# Recognizing a Mixed Polar and Aromatic Site on a DUF3642 Protein

A site that combines an exposed β-strand, aromatic rings and charged loops poses a problem of compensation: a binder that covers the nonpolar surface must also replace the water it strips from the polar groups nearby. Here the site belongs to a DUF3642 domain-containing protein from Companilactobacillus, and its partner is a 70-residue minibinder.

Target sequence: MKIAVQLDSDRNILFVNDTSEDGAKSQVKLFSDKGWTLVESDPAFSIDQKYLWTVRESDGKLVHIATNLTPDEESQKSNTELTNLVIDQETDIEQIKQSITELTNNQLKNNTSEISDKQEETK

Starting binder: SPVLVLESEEDGMTAVLSYYEEGDKVEMQIKDKRGANRAYLLTPEELRNYDGPLKPAARAFYDMVEEYRQ

The predicted pose of the binder on its target:
């Protein structure tokens, strides 16, 4: 659903016309010189929290000021970061398995040598 | 530019209603204390039937618009 938002010179949202799509379109048509612009609303957007949002210049999407991303984009970024962390953990686990194998082999080698030494001491 | 303006305050909310003769439209801007600033763009008929916050101010402004149009 499209809504209209009024932006100040710092691109803060001042007013919102979310009364109807036709109303939002008319608002922008009549008052574009007053900073009104038409945007696709976001399911997470609330007029009570409009101070957290702005309109991104590159594509006109409604985004969070802190990240310059939509909530969907923020989730994609977080998922990518988690995926990379899992890959790093899998690498660490493989290195630990290799180290355990080396330790196990060294213990078997030491035990064999120790048994042989004890058997030869009596002579 | 508007030809009529009414400012009103009720229950911690403020409204500015403006009638634009070219286009026969009323813009009603409502601010509440929390900053939920909503704009309405209404015909006089839609303003007459408005049933939301600051309804008494909307009714008074409708009467002003109708008097001006006569």
């Amino acid at each position: 659903m499209k809504i209209a938002v009024q932006l100040d010179s710092d691109r803060n949202i001042l007013f919102v016309n979310d009364t109807s799509e036709d109303g939002a379109k008319s608002q922008v048509k009549l008052f574009s010189d007053k900073g009104w612009t038409l945007v696709e609303s976001d399911p997470a957007f609330s007029i009570d929290q409009k101070y957290l949002w702005t309109v991104r210049e590159s594509d006109g999407k409604l985004v969070h000021i802190a990240t310059n991303l939509t909530p969907d984009e923020e989730s994609q970024k977080s998922n990518t970061e988690l995926t990379n962390l899992v890959i790093d953990q899998e690498t660490d686990i493989e290195q630990i398995k290799q180290s355990i194998t080396e330790l196990t082999n060294n213990q078997l080698k030491n035990n064999t040598s120790e048994i042989s030494d004890k058997q030869e001491e009596t002579k | 530019s508007p030809v009529l303006v009414l400012e009103s305050e009720e229950d911690g909310m403020t409204a500015v209603l403006s009638y634009y003769e070219e286009g026969d439209k009323v813009e009603m801007q409502i601010k509440d204390k929390r900053g939920a600033n909503r704009a309405y763009l209404l015909t006089p008929e839609e303003l007459r039937n408005y049933d939301g916050p600051l309804k008494p101010a909307a009714r008074a402004f409708y009467d002003m618009v109708e008097e001006y149009r006569q």

All structures and binding outcomes here are computed predictions, and none has been measured.

In the starting model, binder Asn37 and Ala39 form backbone hydrogen bonds with target Val16. The binder's sheet also meets target Phe15 and the helix bearing Gln27 and Phe31, while a binder loop approaches target Ile47, Asp48 and Lys50. Each mutant is made from, and compared with, the reference, meaning the best design so far. Substitutions are always in the binder.

## 1. Ile30→Leu/Arg34→Lys/Arg38→Ala/Tyr40→Asn

With these substitutions, predicted binding is far down on the reference. Alanine cannot reproduce the salt bridge from binder Arg38 to target Asp18, and asparagine lacks the ring that Tyr40 rests on target Thr19. Either loss may matter, but the mutant has no reliable modelled placement, and the substitutions cannot be separated.

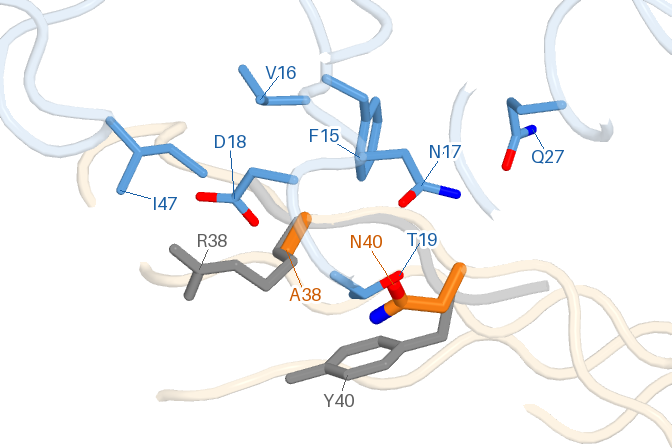
Arg38→Ala/Tyr40→Asn overlaid on the reference pose near target Asp18, Thr19 and Ile47, with old side chains gray, new ones orange and target residues blue. Only one of the repeated predictions is pictured each time, with dashes for its possible hydrogen bonds; some don't hold up in repeat predictions, and the text doesn't count them.

## 2. Arg38→Lys/Tyr40→Ile

This pair seems to hurt binding in the prediction. Binder Lys38 still pairs with target Asp18 and lies against Ile47, and binder Ile40 still meets target Thr19. The contacts do not explain the decline, although the flat guanidinium group or aromatic ring may fit better than its replacement.

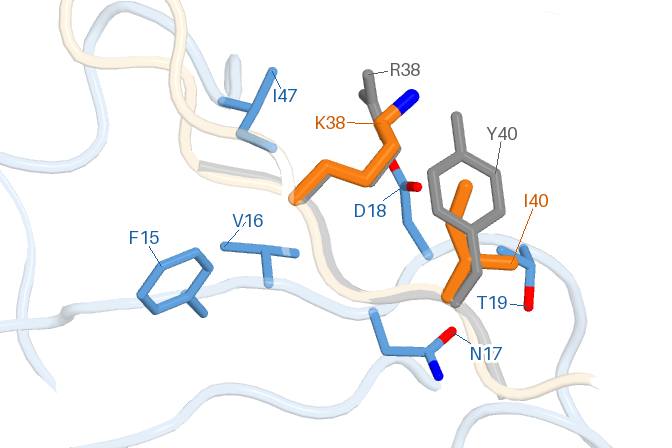
Arg38→Lys/Tyr40→Ile beside target Asp18, Thr19 and Ile47.

## 3. Gln29→Leu/Ile30→Val

Gln29→Leu/Ile30→Val is expected to raise affinity for the target. In the binder's third strand, residue 29 lies against target Phe15 before and after, whereas residue 30 only grazes it. Leucine plausibly suits the phenyl ring better than a polar amide does, though its contribution is not isolated. Both substitutions are carried forward.

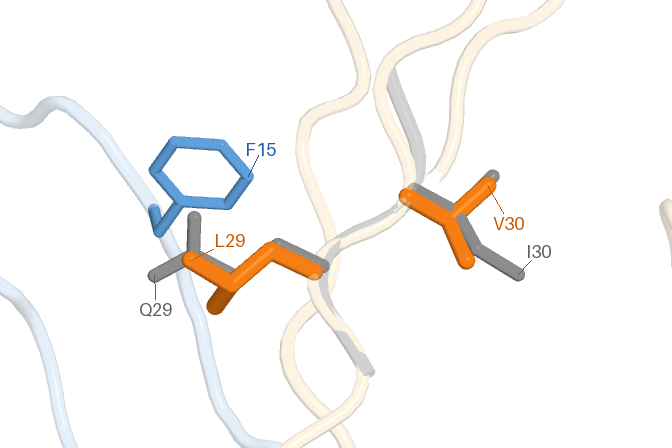
Gln29→Leu/Ile30→Val beside target Phe15.

## 4. Ala39→Ser

Following Ala39→Ser, the modelled complex shows greatly impaired binding. This fourth-strand residue keeps its backbone bond to target Val16 and its contact with Trp36, and it even gains contact with target Asn17 and a hydrogen bond to Gln27. The new bond may fail to repay the cost of dehydrating and accommodating a hydroxyl in a confined space.

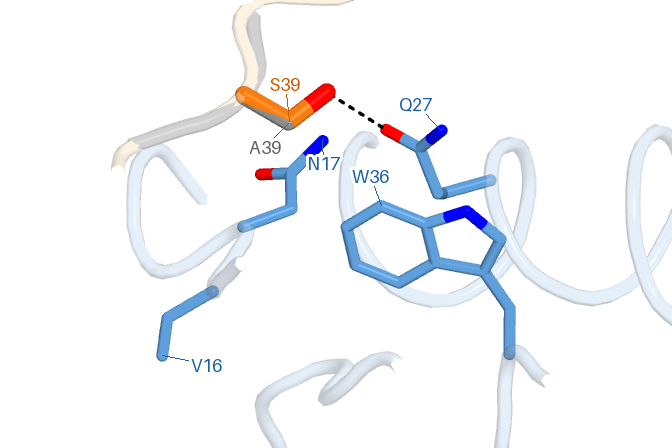
Ala39→Ser among target Val16, Asn17, Gln27 and Trp36.

## 5. Glu27→Arg

The change is Glu27→Arg, and the predicted hold on the target is much looser. The binder's third-strand glutamate hydrogen-bonds to target Gln27 and touches target Phe31; the mutant cannot be positioned with confidence. Exchanging a hydrogen-bond acceptor for a longer, positively charged donor probably spoils that fit.

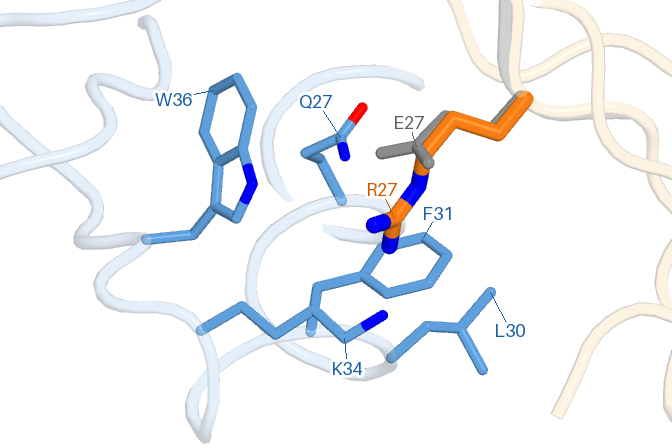
Glu27→Arg overlaid on the reference pose near target Gln27, Leu30 and Phe31.

## 6. Asn37→Asp

Given Asn37→Asp, the binder is predicted to bind more strongly. This loop residue keeps its backbone bond to target Val16 and its packing against Phe15 and Lys50, and now forms a salt bridge with that lysine. The charge pair apparently outweighs the loss of hydrogen bonds from binder Asn37 to the target Leu14 backbone and from binder Gly35 to target Lys50. Asp37 joins the reference.

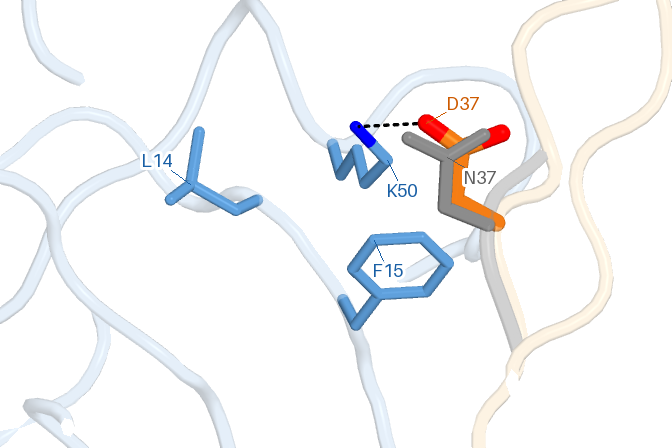
Asn37→Asp beside target Leu14, Phe15 and Lys50.

## 7. Tyr20→Trp/Lys25→Val/Asp37→Gly/Leu41→Asn

These substitutions put computed binding far below the reference. Binder Gly37 retains only the backbone bond, giving up target Phe15 and Lys50, while binder Asn41 trades packing on target Ser26 and Phe31 for a hydrogen bond to Gln27. New contacts from binder Trp20 to target Lys34, and from binder Val25 to target Leu30, apparently fail to compensate.

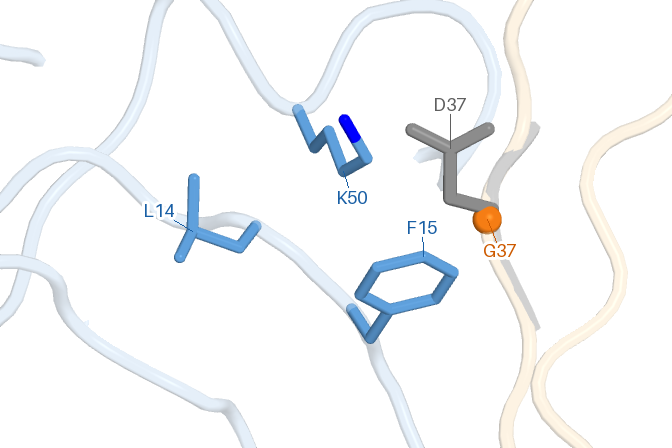
Asp37→Gly beside target Leu14, Phe15 and Lys50.

## 8. Arg38→Met/Ala39→Leu

In the model, this pair appears to hurt binding severely, and no dependable complex emerges. Methionine lacks the charge that binder Arg38 offers target Asp18, and leucine may crowd the space alanine occupies beside target Asn17 and Trp36. Either could be responsible.

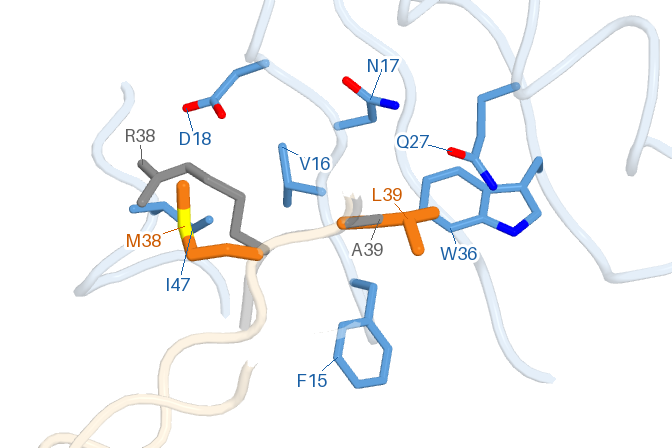
Arg38→Met/Ala39→Leu overlaid on the reference pose near target Asn17, Asp18 and Trp36.

## 9. Arg34→Tyr/Arg38→Val/Tyr40→Trp/Leu41→Tyr

This set is expected to lower affinity sharply. Valine at binder position 38 cannot form the ion pair with target Asp18, and bulkier aromatics replace the side chains facing target Thr19, Ser26 and Phe31. Lost charge and crowding are plausible causes, but the mutant's binding geometry is uncertain.

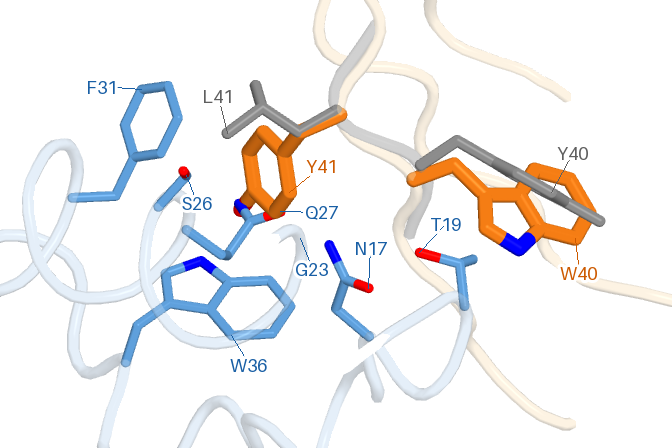
Tyr40→Trp/Leu41→Tyr overlaid on the reference pose near target Thr19, Ser26 and Phe31.

## 10. Asn49→Arg

After Asn49→Arg, the complex shows essentially unchanged predicted binding. The position lies in the binder's first helix, where neither side chain makes lasting contact with the target. The substitution is not retained.

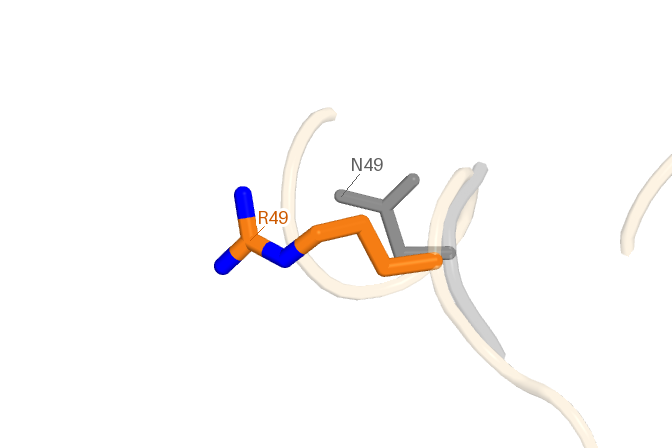
Asn49→Arg, with no target residue near enough to draw.

## 11. Pro56→Arg

With Pro56→Arg, the modelled hold is neither appreciably tighter nor looser. Neither residue engages the target steadily from the binder's second helix. Elsewhere, binder Arg34 regains a salt bridge to target Asp48 that was present at the start, without evident benefit. The reference keeps its proline.

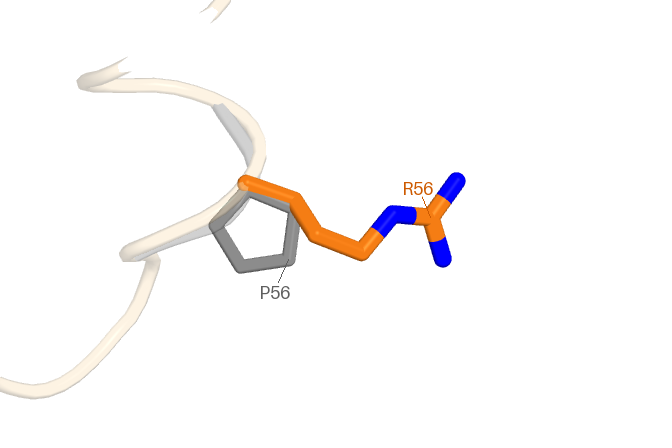
Pro56→Arg, with no target residue in drawing range.

## 12. Leu29→Gln/Val30→Ile/Leu41→Phe/Val65→Ile

So altered, the binder is predicted to bind far less strongly, and its placement becomes unreliable. Positions 29 and 30 revert, undoing the earlier favorable pair beside target Phe15. Phenylalanine may also fit poorly where binder Leu41 meets target Ser26 and Phe31. Binder Val65 has no persistent target contact, though its replacement could affect the fold.

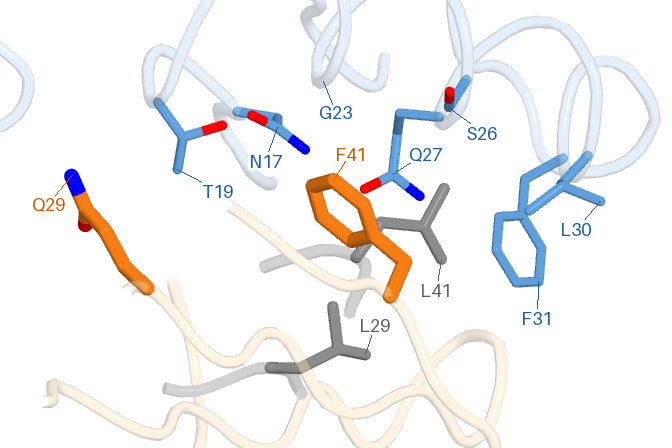
Leu29→Gln/Leu41→Phe with target Ser26, Gln27, Leu30 and Phe31.

## 13. Thr14→Ile/Gly23→Ala/Glu27→Asn/Leu54→Asn

For this mutant, predicted binding is up on the reference. Binder Ala23 reaches target Leu30 from a loop where glycine made no steady contact, and binder Leu41 shifts from target Phe31 to the same leucine. Binder Asn27 preserves the hydrogen bond to target Gln27 and the contact with Phe31, so a negative charge seems unnecessary there. Binder positions 14 and 54 remain outside the interface. Covering target Leu30 may explain the gain, but no substitution is tested alone. All four are carried forward.

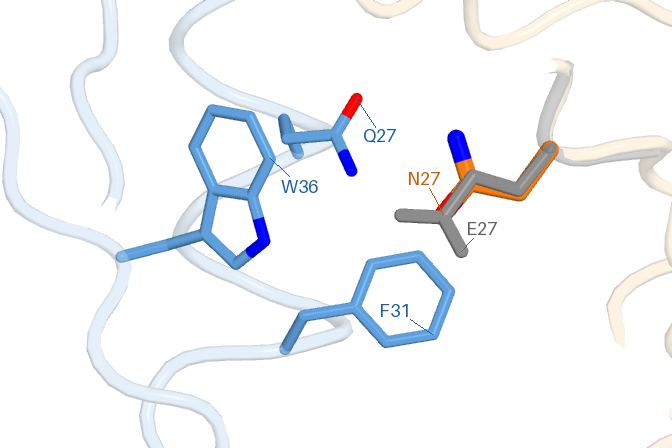
Glu27→Asn beside target Gln27, Phe31 and Trp36.

## 14. Ala36→Asn/Ala39→Arg/Tyr40→Leu/Leu41→Ser

This combination seems to damage computed binding badly, leaving no trustworthy arrangement of the partners. Arginine is probably too large for binder position 39, and serine offers little to replace leucine against target Ser26 and Leu30. The side chains facing target Ile47, Asp48 and Thr19 also change, so the cause remains unassigned.

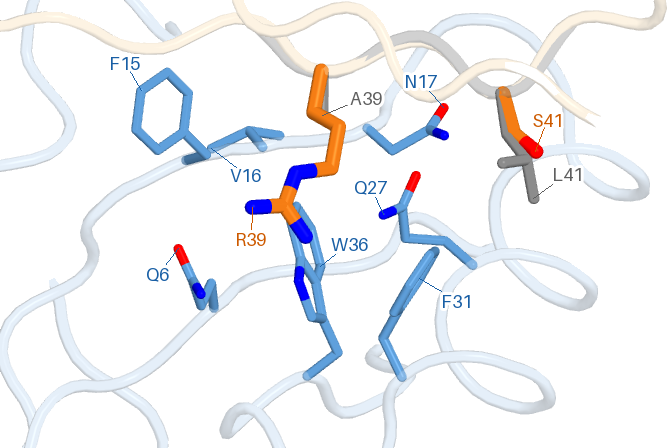
Ala39→Arg/Leu41→Ser overlaid on the reference pose near target Asn17, Gln27, Phe31 and Trp36.

## 15. Tyr20→Arg

Tyr20→Arg is expected to lower affinity for the target. Both side chains reach target Phe31 from the binder's second strand, so the difference may lie in the quality of that contact. A rigid aromatic ring is plausibly a better partner here than a flexible, charged chain.

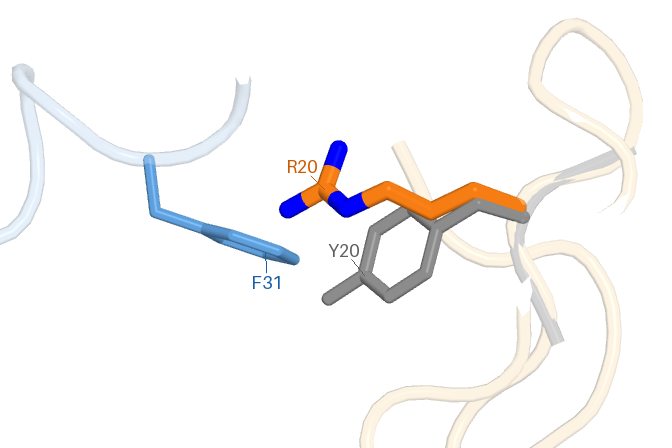
Tyr20→Arg beside target Phe31.

## 16. Tyr20→Trp/Arg34→Gln/Ala39→Leu/Tyr40→Met

Following these substitutions, modelled binding is severely impaired, and the docking geometry is unresolved. Leucine again replaces the small side chain beside target Asn17 and Trp36, consistent with crowding. Altered packing against target Phe31 and Thr19 may contribute, while binder Arg34 had only brushed target Asp48.

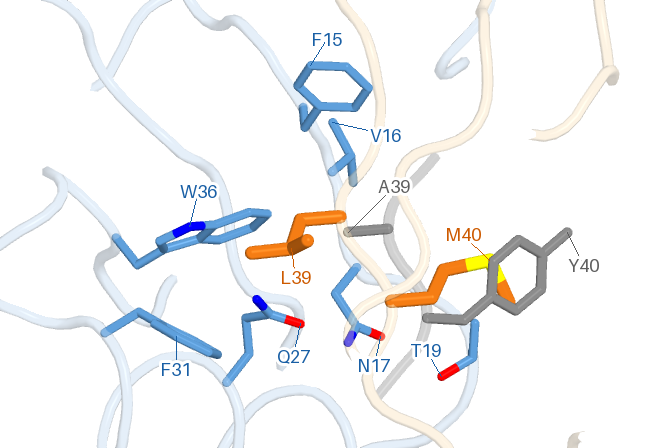
Ala39→Leu/Tyr40→Met overlaid on the reference pose near target Asn17, Thr19 and Trp36.

## 17. Asn27→Asp/Leu29→Ile/Val30→Gly/Asp37→Glu

The predicted effect of this change is a much looser hold. Most contacts survive: binder Glu37 stops packing against target Lys50 but keeps the salt bridge, and binder Arg34 gains an ion pair with target Asp48. These differences hardly explain so large a fall. Glycine at position 30 may destabilize the binder's strand, or the longer acid at 37 may fit less well.

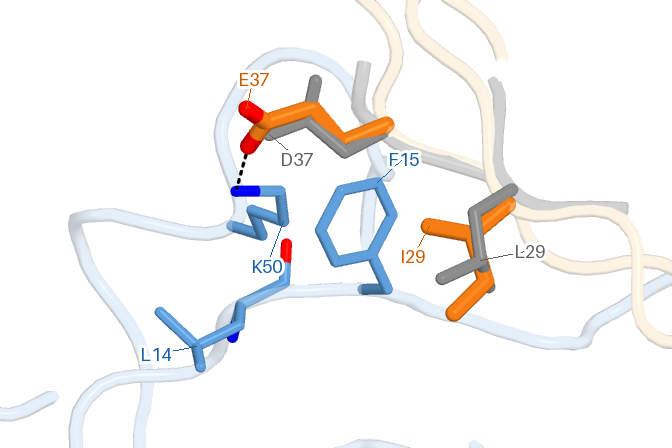
Leu29→Ile/Asp37→Glu beside target Leu14, Phe15 and Lys50.

## 18. Lys31→Met/Arg38→Val

If given this pair, the binder is expected to bind much less strongly. Its Met31 lies against target Phe15, which lysine only skimmed. Its Val38 still touches target Ile47 but loses Thr19 and the salt bridge to Asp18. The added nonpolar contact appears a poor exchange for what arginine supplied.

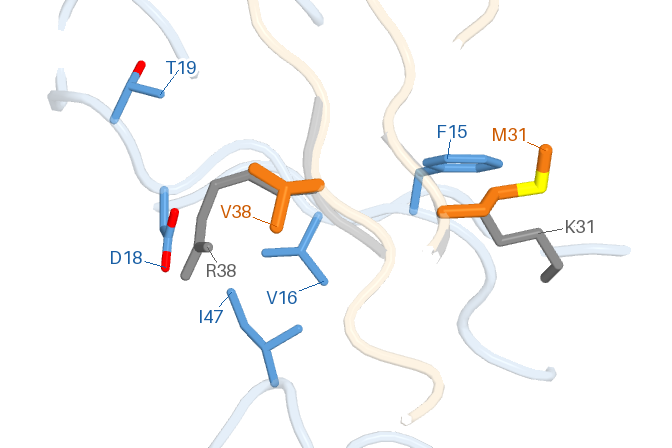
Lys31→Met/Arg38→Val with target Phe15, Asp18, Thr19 and Ile47.

## 19. Asp37→Glu/Arg38→Leu

With Asp37→Glu/Arg38→Leu, computed binding drops far below the reference, and no convincing complex is found. The acid facing target Lys50 is lengthened, and the positive charge facing target Asp18 is removed. Disturbing these neighboring ion pairs together may account for the loss.

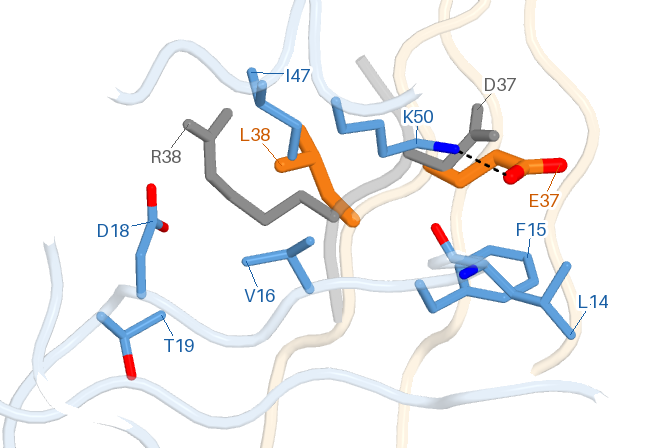
Asp37→Glu/Arg38→Leu overlaid on the reference pose near target Phe15, Asp18, Ile47 and Lys50.

## The resulting design

Mutant 13 is the best design overall and is predicted to bind far better than the starting binder. It carries Thr14→Ile/Gly23→Ala/Glu27→Asn/Gln29→Leu/Ile30→Val/Asn37→Asp/Leu54→Asn, and its interface is modelled with confidence.

Final binder: SPVLVLESEEDGMIAVLSYYEEADKVNMLVKDKRGADRAYLLTPEELRNYDGPNKPAARAFYDMVEEYRQ

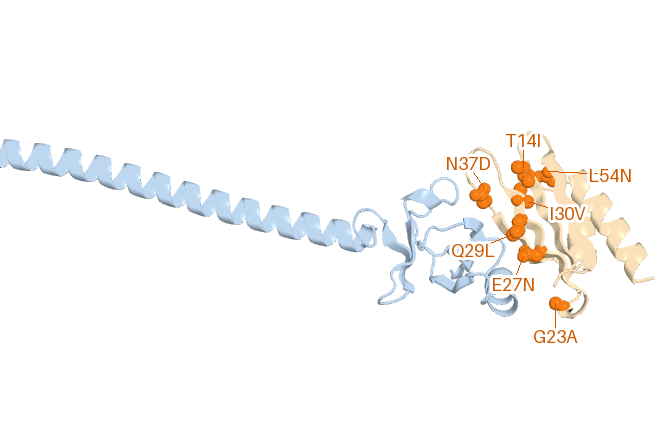
The final complex, with the target pale blue, the binder pale orange and side chains that differ from the start as orange spheres.

## What this target wants from a binder

The predictions favor a backbone paired with target Val16 through binder positions 37 and 39. Aspartate at 37 complements target Lys50, and alanine at 39 fits beside target Asn17 and Trp36; single substitutions support both choices. Between them, arginine pairs with target Asp18 and covers Thr19 and Ile47. Every mutant lacking that arginine fares worse, although each also carries other changes.

Around this core, the models favor nonpolar packing: binder Tyr20 on target Phe31 and, on less direct evidence, Leu29 on target Phe15, Ala23 and Leu41 on target Leu30, Ala36 on target Ile47, and Tyr40 on target Thr19. Binder position 27 suits a hydrogen-bond partner for target Gln27, such as asparagine or glutamate.

The predictions argue against a hydroxyl or added bulk at binder position 39, arginine at 20 or 27, and loss of charge at 37 or 38. Arginine at helix positions 49 or 56 brings no evident gain. An extra contact is not enough to improve predicted binding, which seems to depend on each side chain matching its surroundings in size and polarity.